# Tuning a nanobody against a YCII-related protein

The target is a YCII-related domain-containing protein from Bacteroidota, possibly a single domain of it.

Target sequence: MFIIELTYKVSLTEVDPFMAEHMAFLEKNYALGNFLASGRKVPRDGGLIFCQADSKAHIEALMQEDPFVYQDLADVRVIEFVASRAEAGLQGLLASS

Starting nanobody: QVKLEESGGGSVQAGGSLRLSCAASGHTSGIIAMGWFRQVPGKEREGVARISVGLGVTWYADSVRDRFTISQDNAKNTVYLQMNSLKLEDTAIYYCTLRDLSLVGLSEKYLVWGQGTQVTVSS

In silico complex, binder last:
């Protein structure tokens, strides 16, 4: 399981023109089943995306489709973690053995 | 295990309509996305339409946008593909697919696939 962190390196004024295209990128990846959850950080200096993927490299390639990335508006950090416990309904997040 | 059953395929004249159905049964609690791929013989499978089960957001291939509509009935674990203004190039085998939360990966090989249903569009 992966967490994608976006951190803005420009002002929100420079980000806002690309927000609609960014949201379309998120919606596509939800519809494909790639993204599980996403939201803005507090304080609002970027966002997080929860993702199921087979490798960090595939996520890095996928994120090149995000206007926040290819317009150089945000830095991307990819955190891999191994889920070892989950509540019912989230058991599918557990690492496959 | 989860199983997919497609129905609604058949033959239609160009400009006509068809509605495909796909019902999921078995272990359905982990389903996060469902949708349709198609394959023309001798070509690669291509994505047609997909829907996020929890959010209801949709995606369409450019070739079918504005002609095809995907929808869901979550109480029945069923998705529908309304295909309007059908063209000769829409002739293919249509496969229902789902993404389960436990399947890890970004590629189509991490989907559960139905058996396929033939759609034939004639002039």
């Amino acid at each position: 399981m992966f967490i994608i962190e976006l951190t803005y390196k420009v002002s929100l004024t420079e980000v806002d023109p690309f927000m609609a295209e960014h949201m379309a990128f998120l919606e596509k990846n939800y519809a494909l089943g790639n993204f599980l959850a996403s939201g803005r950080k507090v304080p609002r200096d970027g966002g997080l995306i929860f993702c199921q993927a087979d490798s960090k490299a595939h996520i890095e390639a996928l994120m090149q489709e995000d206007p926040f990335v290819y317009q150089d508006l945000a830095d991307v950090r990819v955190i891999e973690f191994v889920a070892s416990r989950a509540e019912a309904g989230l058991q599918g997040l557990l690492a496959s053995s | 295990q989860v199983k997919l059953e497609e129905s609604g395929g058949g033959s239609v004249q160009a400009g006509g309509s068809l509605r495909l159905s796909c019902a999921a049964s078995g272990h359905t609690s982990g389903i996060i996305a469902m949708g349709w791929f198609r394959q023309v013989p001798g070509k690669e499978r291509e994505g047609v339409a997909r829907i996020s089960v929890g959010l209801g957001v949709t995606w369409y291939a450019d070739s079918v946008r504005d002609r095809f509509t995907i929808s869901q009935d979550n109480a029945k674990n069923t998705v529908y593909l309304q295909m309007n203004s059908l063209k000769l190039e829409d002739t293919a085998i249509y496969y229902c697919t789902l993404r389960d939360l436990s399947l890890v990966g970004l590629s189509e090989k991490y989907l559960v696939w139905g058996q396929g249903t033939q759609v034939t569009v004639s002039s």

Numbering runs sequentially along each chain, not by an antibody scheme. The target's site includes a helix carrying E27 to L32, the G33–N34 loop, strand residue L36, the Q52–D54 loop, helical H58 and L62, and a stretch around G92 and L93. The nanobody meets it with all three binding loops, CDR1 to CDR3.

Every structure and effect here comes from comparing computed models, not from measurement. Each design mutates the nanobody and is compared with the parent sequence, the best so far.

## G105R

G105, in CDR3, only grazes the target's N34 and Q52–D54 loop. What would you expect G105R to do to binding?

Probably weaken it. Arginine hydrogen-bonds to the target's Q52 and rests on A53, but the nanobody's L101 loses its backbone hydrogen bond to Q52. Despite other new contacts, this loop may need glycine's small size or flexibility.

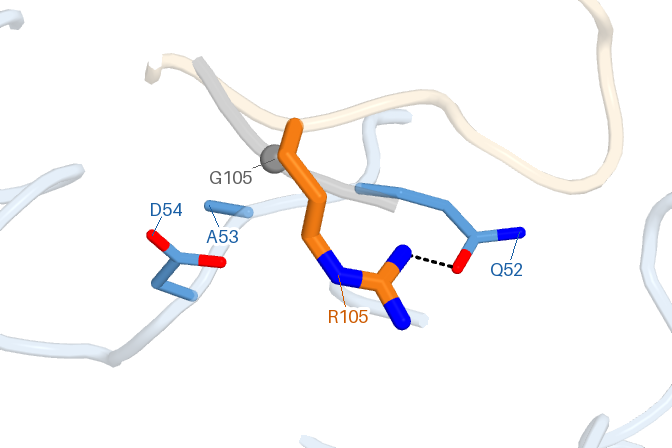
G105R beside the target's Q52, A53 and D54, with the old side chain gray, the new one orange and target residues blue. Here and below, any dashes link polar atoms that lie close in one sampled model; a bond that most other predictions lack is treated as absent in the text.

## I32R

I32, in CDR1, lies against the target's G33. Does I32R make the nanobody less effective?

Yes, far less, by prediction, and no reliable pose emerges. A long, charged side chain probably fits poorly so close to the target's backbone.

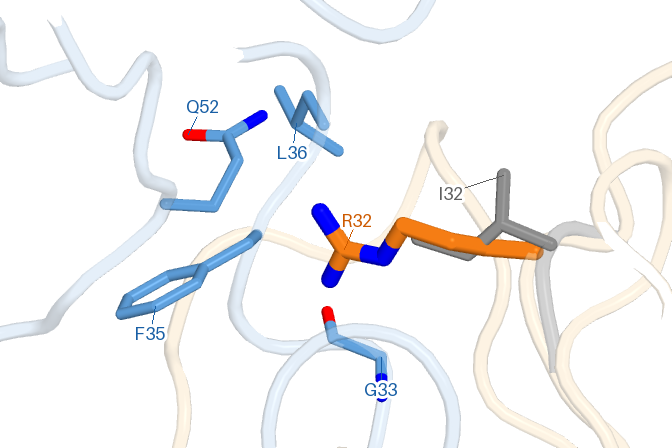
I32R laid onto the parent's pose, near the target's G33, L36 and Q52.

## R50L and V104Y

R50, in CDR2, rests on the target's A31 and L32, and V104, in CDR3, on A53. Should you prioritize R50L with V104Y?

No, predicted binding falls, and the docking becomes uncertain. Lost arginine reach or added tyrosine bulk could be responsible.

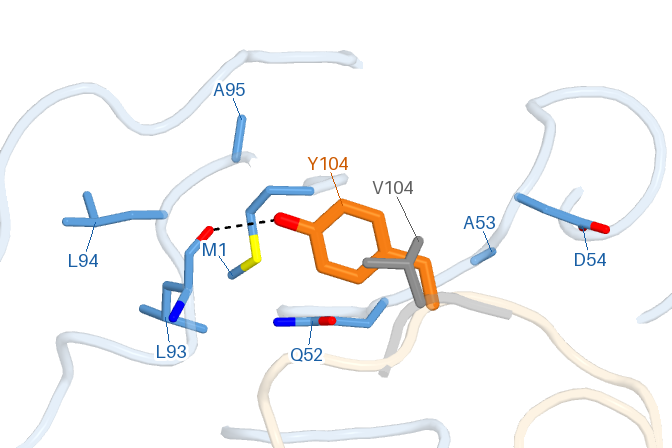
V104Y near the target's Q52, A53 and L93.

## V57R

V57, in CDR2, touches the target's E27. Is the V57R variant a poorer binder than the parent sequence?

Yes, a much poorer one in the model, with no trustworthy pose. Arginine could in principle pair with the glutamate, but this spot may suit only a compact side chain.

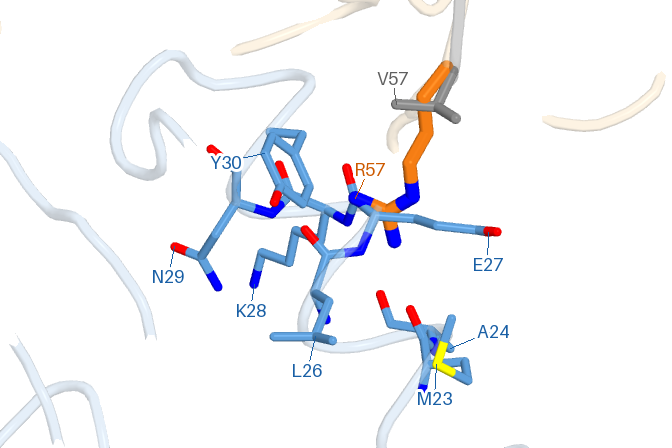
V57R laid onto the parent's pose, near the target's E27, K28 and Y30.

## V104H

V104 sits against the target's A53. Could V104H boost binding?

Yes, predicted binding rises, and this becomes the parent sequence. Histidine hydrogen-bonds to the target's Q52 and G92 backbone and packs against Q52 and L93, while the nanobody's L101 gains contact with L90. A ring that both packs and hydrogen-bonds seems to bridge two parts of the site as valine cannot.

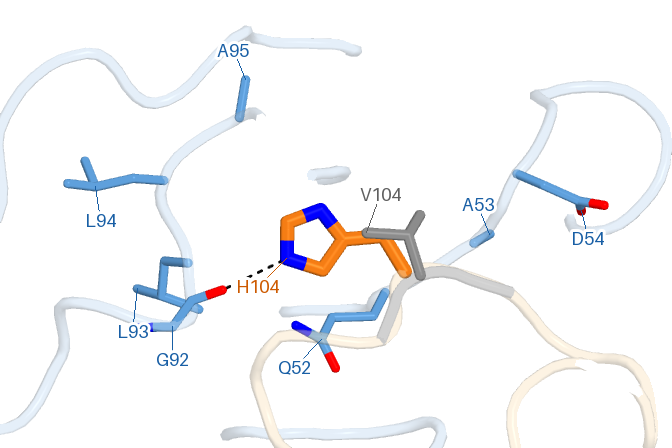
V104H among the target's Q52, G92 and L93.

## L55Y and L101H

L55, in CDR2, leans on the target's Y30. L101, in CDR3, contacts the target's L36, L90, G92 and L93, and its backbone bonds to Q52. Do L55Y and L101H push affinity up or down?

Sharply down, the model predicts, leaving no dependable pose. Either ring might fit badly where a leucine sat.

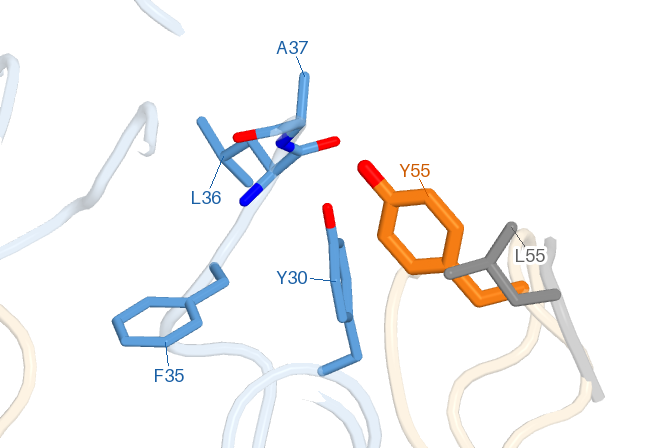
L55Y laid onto the parent's pose, near the target's Y30 and L36.

## S102I and G105R

In CDR3, S102 touches the target's G92, and G105 skims N34 and the Q52–D54 loop. What would you expect from S102I with G105R?

Probably much weaker binding, and the pose is unresolved. Both add bulk, and G105R alone was already unfavorable, so isoleucine's share is unclear.

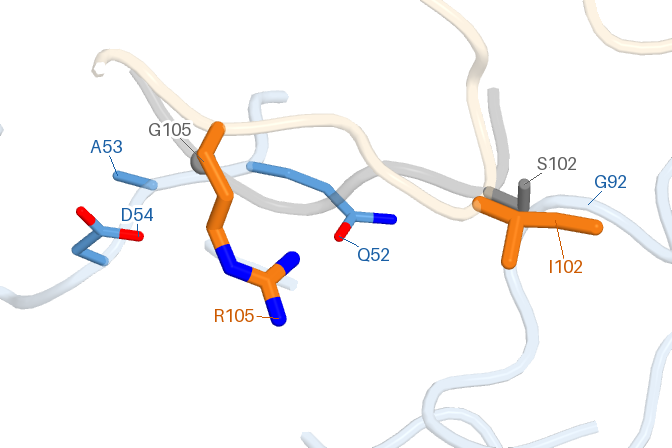
S102I and G105R with the target's Q52, A53, D54 and G92.

## D100L

D100, in CDR3, scarcely reaches the target's Q52. Does D100L make the nanobody less effective?

Yes, predicted binding drops steeply, with no convincing pose. Target contacts do not explain this; aspartate may help shape CDR3 itself.

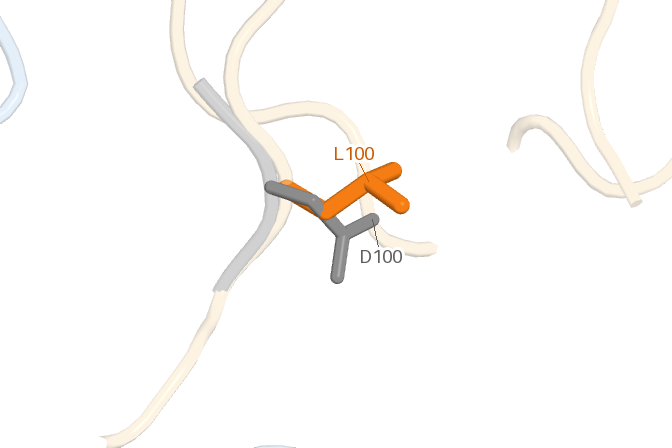
D100L, with no target residue close enough to draw.

## S52T

The nanobody's S52, in CDR2, rests on the target's Y30. Is S52T worth prioritizing?

No, modelled binding falls. The nanobody docks differently, with threonine against the target's L36. One extra methyl group may be too much for the original fit.

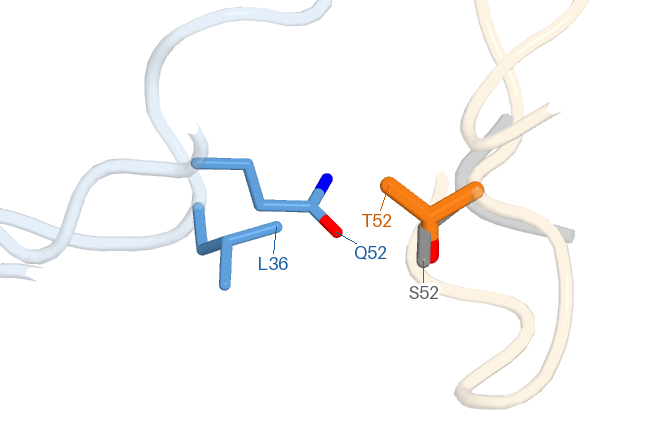
S52T near the target's L36 and Q52, with the old binder laid onto the new pose.

## I51N and R99S

I51, in CDR2, just brushes the target's A31. R99, in CDR3, lies on the target's G33 and hydrogen-bonds to N34. Do I51N and R99S give a poorer binder?

Yes, far poorer by prediction, and without a settled pose. Serine may be too short to reach the target, or asparagine may disturb the nanobody's own packing.

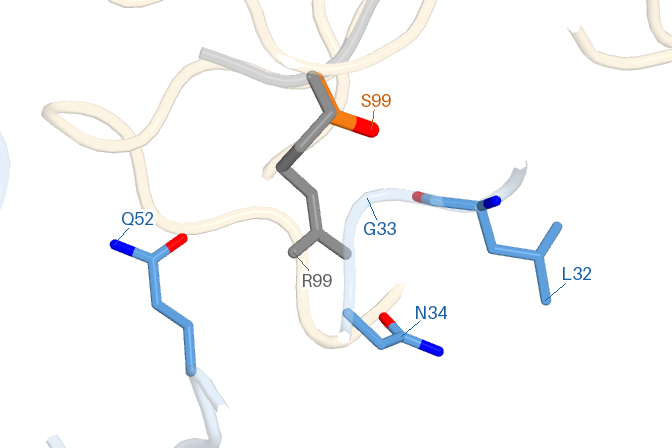
R99S laid onto the parent's pose, near the target's G33, N34 and Q52.

## R99K and L106I

R99 contacts the target's G33 and N34, while L106, in CDR3, nestles against N34, A53, H58 and L62. Could R99K with L106I boost binding?

Yes, predicted binding improves, and both enter the parent sequence. Lysine hydrogen-bonds to the target's G33 backbone and Q52. Isoleucine gives up L62 but adds a backbone bond to D54.

The nanobody's R50, H104 and S107 gain backbone-mediated bonds to the target's L32, A53 and D54 respectively, although H104 loses its bond to Q52. CDR3 may sit more snugly, but neither mutation can be credited alone.

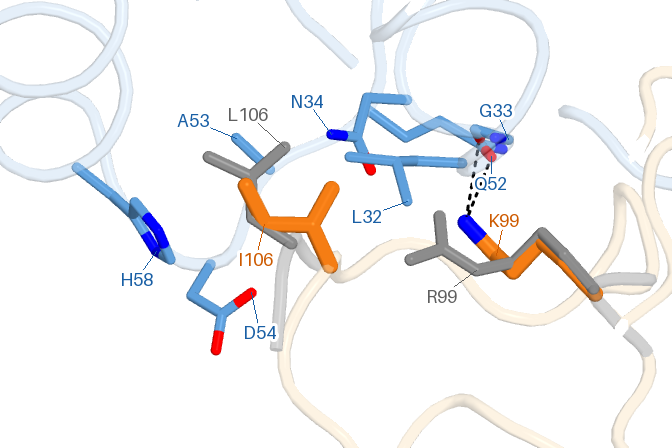
R99K and L106I with the target's G33, N34, Q52, D54 and H58.

## L101R

L101 packs against the target's L36, G92 and L93, and its backbone bonds to Q52. Does L101R move affinity up or down?

Far down in the prediction, with no reliable pose. This largely nonpolar patch probably accommodates a charge poorly.

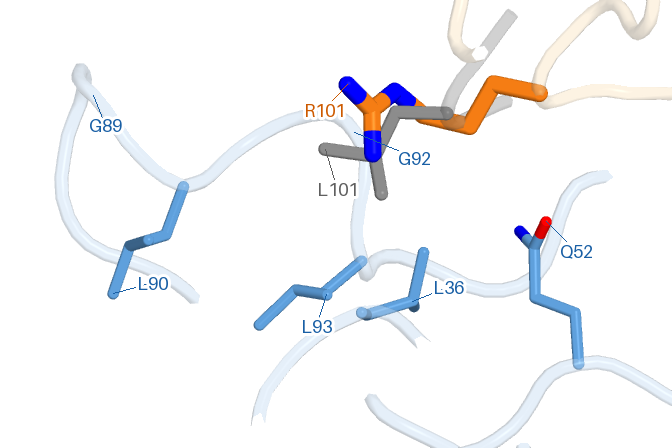
L101R near the target's L36, Q52, G92 and L93.

## S102E and G105A

S102 touches the target's G92, and G105 grazes A53 and D54. What should S102E with G105A do to binding?

Probably weaken it greatly. Both positions keep their contacts, but the nanobody's R50, K99 and H104 lose hydrogen bonds to the target's L32, Q52 and G92 respectively, though K99 gains one to N34. Either larger side chain might nudge CDR3 out of place.

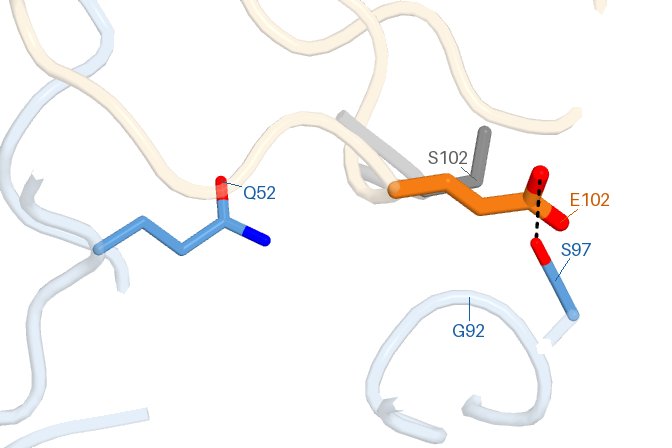
S102E near the target's Q52 and G92.

## L101V

L101 spans the target's L36, G92 and L93 and bonds to Q52. Does L101V make the nanobody less effective?

No, it is predicted to be about equally effective, and the parent sequence stays. Valine keeps the backbone bond to the target's Q52 and the G92 contact, but loses L36 and L93, and the nanobody's S102 leaves G92. Nonpolar character may matter more here than reach.

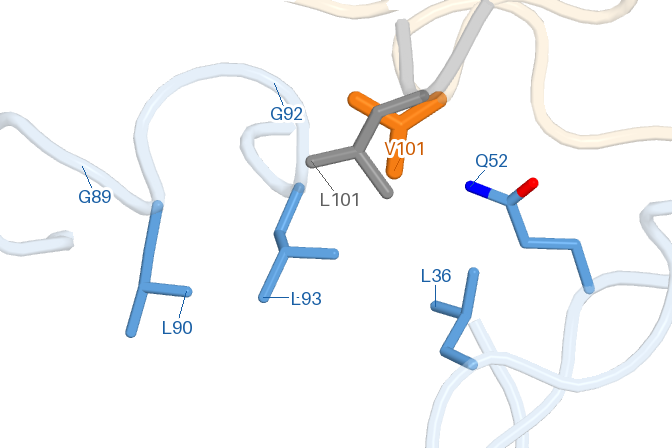
L101V near the target's L36, Q52, G92 and L93.

## Y110D

Y110, in CDR3, lies against the target's D54. Would you prioritize Y110D?

Better not, as predicted binding falls. The new aspartate sits close to the target's D54, where like charges probably repel. The nanobody's R50 and K99 also lose hydrogen bonds to the target.

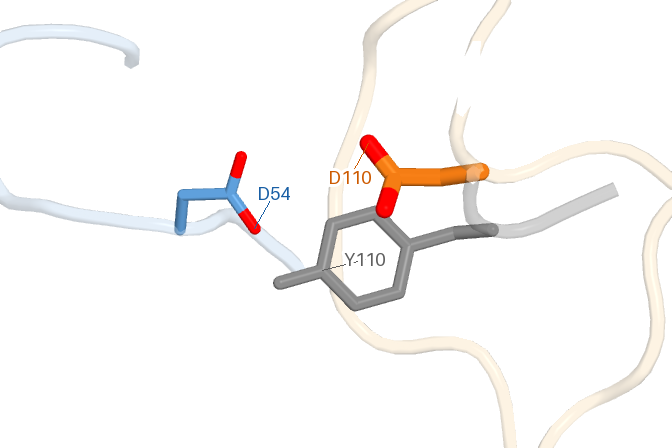
Y110D beside the target's D54.

## I51P

I51 hardly contacts the target's A31. Is the I51P variant a poorer binder than the parent sequence?

Yes, much poorer in the model, and its placement is uncertain. Direct contacts explain little; losing isoleucine may undermine the strand supporting CDR2, especially as proline lacks a backbone NH.

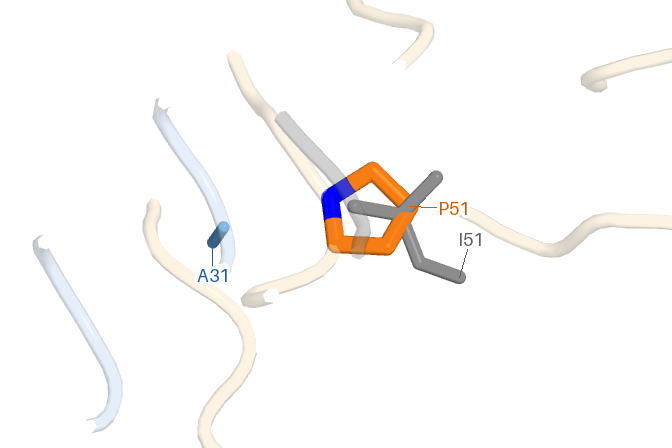
I51P laid onto the parent's pose, near the target's A31.

## S107G

S107, in CDR3, hydrogen-bonds to the target's D54 through both backbone and side chain. Could S107G boost binding?

Yes, predicted binding rises, making this the parent sequence. The contacts do not explain it: glycine has no steady partner, and the nanobody's K99 and H104 lose hydrogen bonds too. Glycine may let the loop relax.

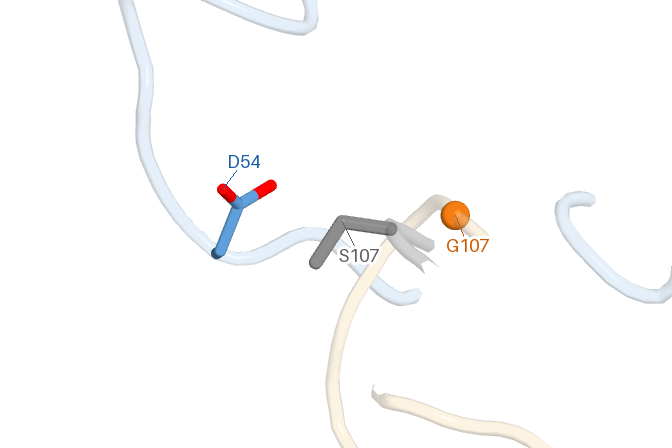
S107G near the target's D54.

## G105S

G105 lightly touches the target's Q52–D54 loop. Does G105S push affinity up or down?

Down, by prediction. Serine hydrogen-bonds to the target's D54 and the nanobody's H104 gains contacts, but K99 slips off the target's G33 and Y110 off D54. As with arginine, a side chain here seems to disturb neighboring contacts.

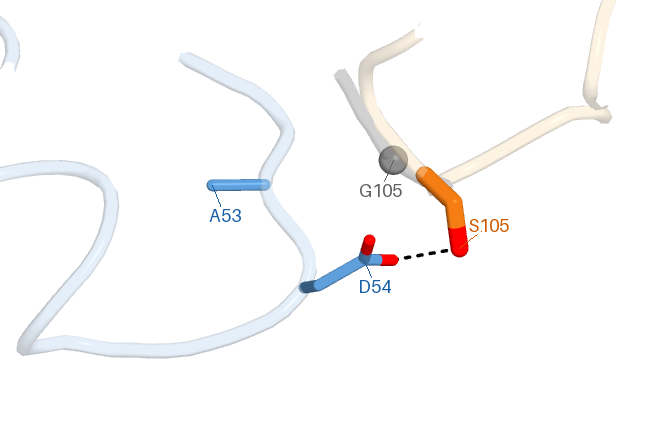
G105S beside the target's A53 and D54.

## L101V and I106R

L101 contacts the target's L36, Q52, G92 and L93, and I106 rests on N34, A53 and H58. What would you expect from L101V with I106R?

Probably weaker binding, although the nanobody's K99 and H104 regain hydrogen bonds. Valine again loses the target's L36 and L93, and arginine keeps only A53. Since L101V alone was neutral in an earlier parent, I106R is the likelier cause.

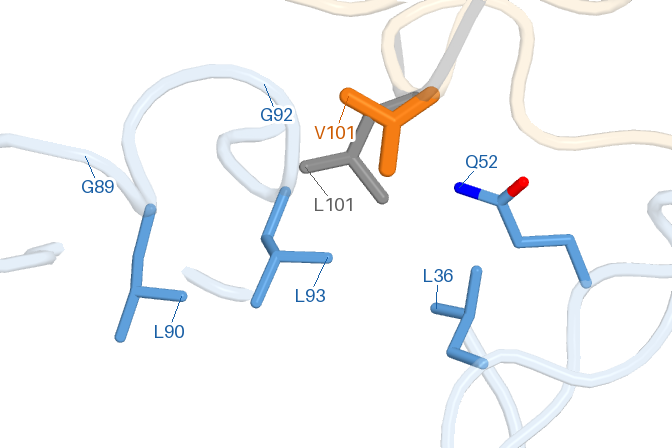
L101V with the target's L36, Q52, G92 and L93.

## What this target wants

The best design carries R99K, V104H, L106I and S107G. Its modelled interface is confident, and it is predicted to bind far better than the starting nanobody.

Final nanobody: QVKLEESGGGSVQAGGSLRLSCAASGHTSGIIAMGWFRQVPGKEREGVARISVGLGVTWYADSVRDRFTISQDNAKNTVYLQMNSLKLEDTAIYYCTLKDLSLHGIGEKYLVWGQGTQVTVSS

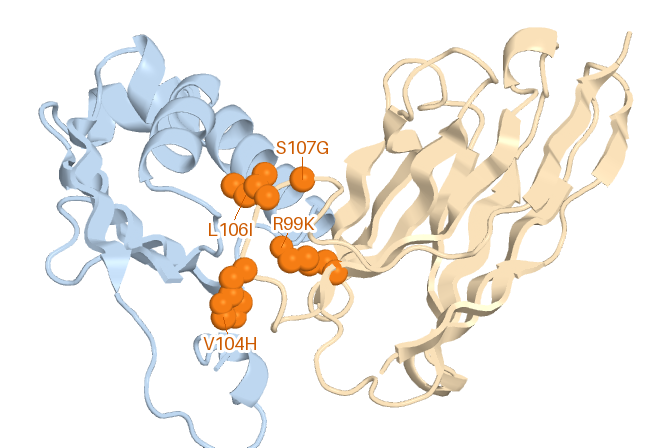
The final complex, target pale blue and nanobody pale orange, with side chains that differ from the start as orange spheres.

The predictions favor leaving CDR1 and CDR2 as they began. There, I32 covers the target's G33, while R50, S52, L55, V57 and W59 line its E27–L32 helix.

In CDR3, they favor leucine or valine at 101 against the target's G92, with a backbone bond to Q52, and histidine at 104 bridging Q52 and the G92–L93 stretch. Lysine at 99 and isoleucine at 106, favored as a pair, cover the target's G33, N34, A53 and H58. Glycine suits 105 and 107, and tyrosine at 110 suits the target's D54.

They argue against arginine at nanobody positions 32, 57, 101, 105 and probably 106, against aspartate at 110, and against enlarging S52. Enlarging S102 is suspect, though never tried alone. I51 and D100 appear worth keeping despite barely meeting the target, and an added hydrogen bond is no guarantee of better predicted binding.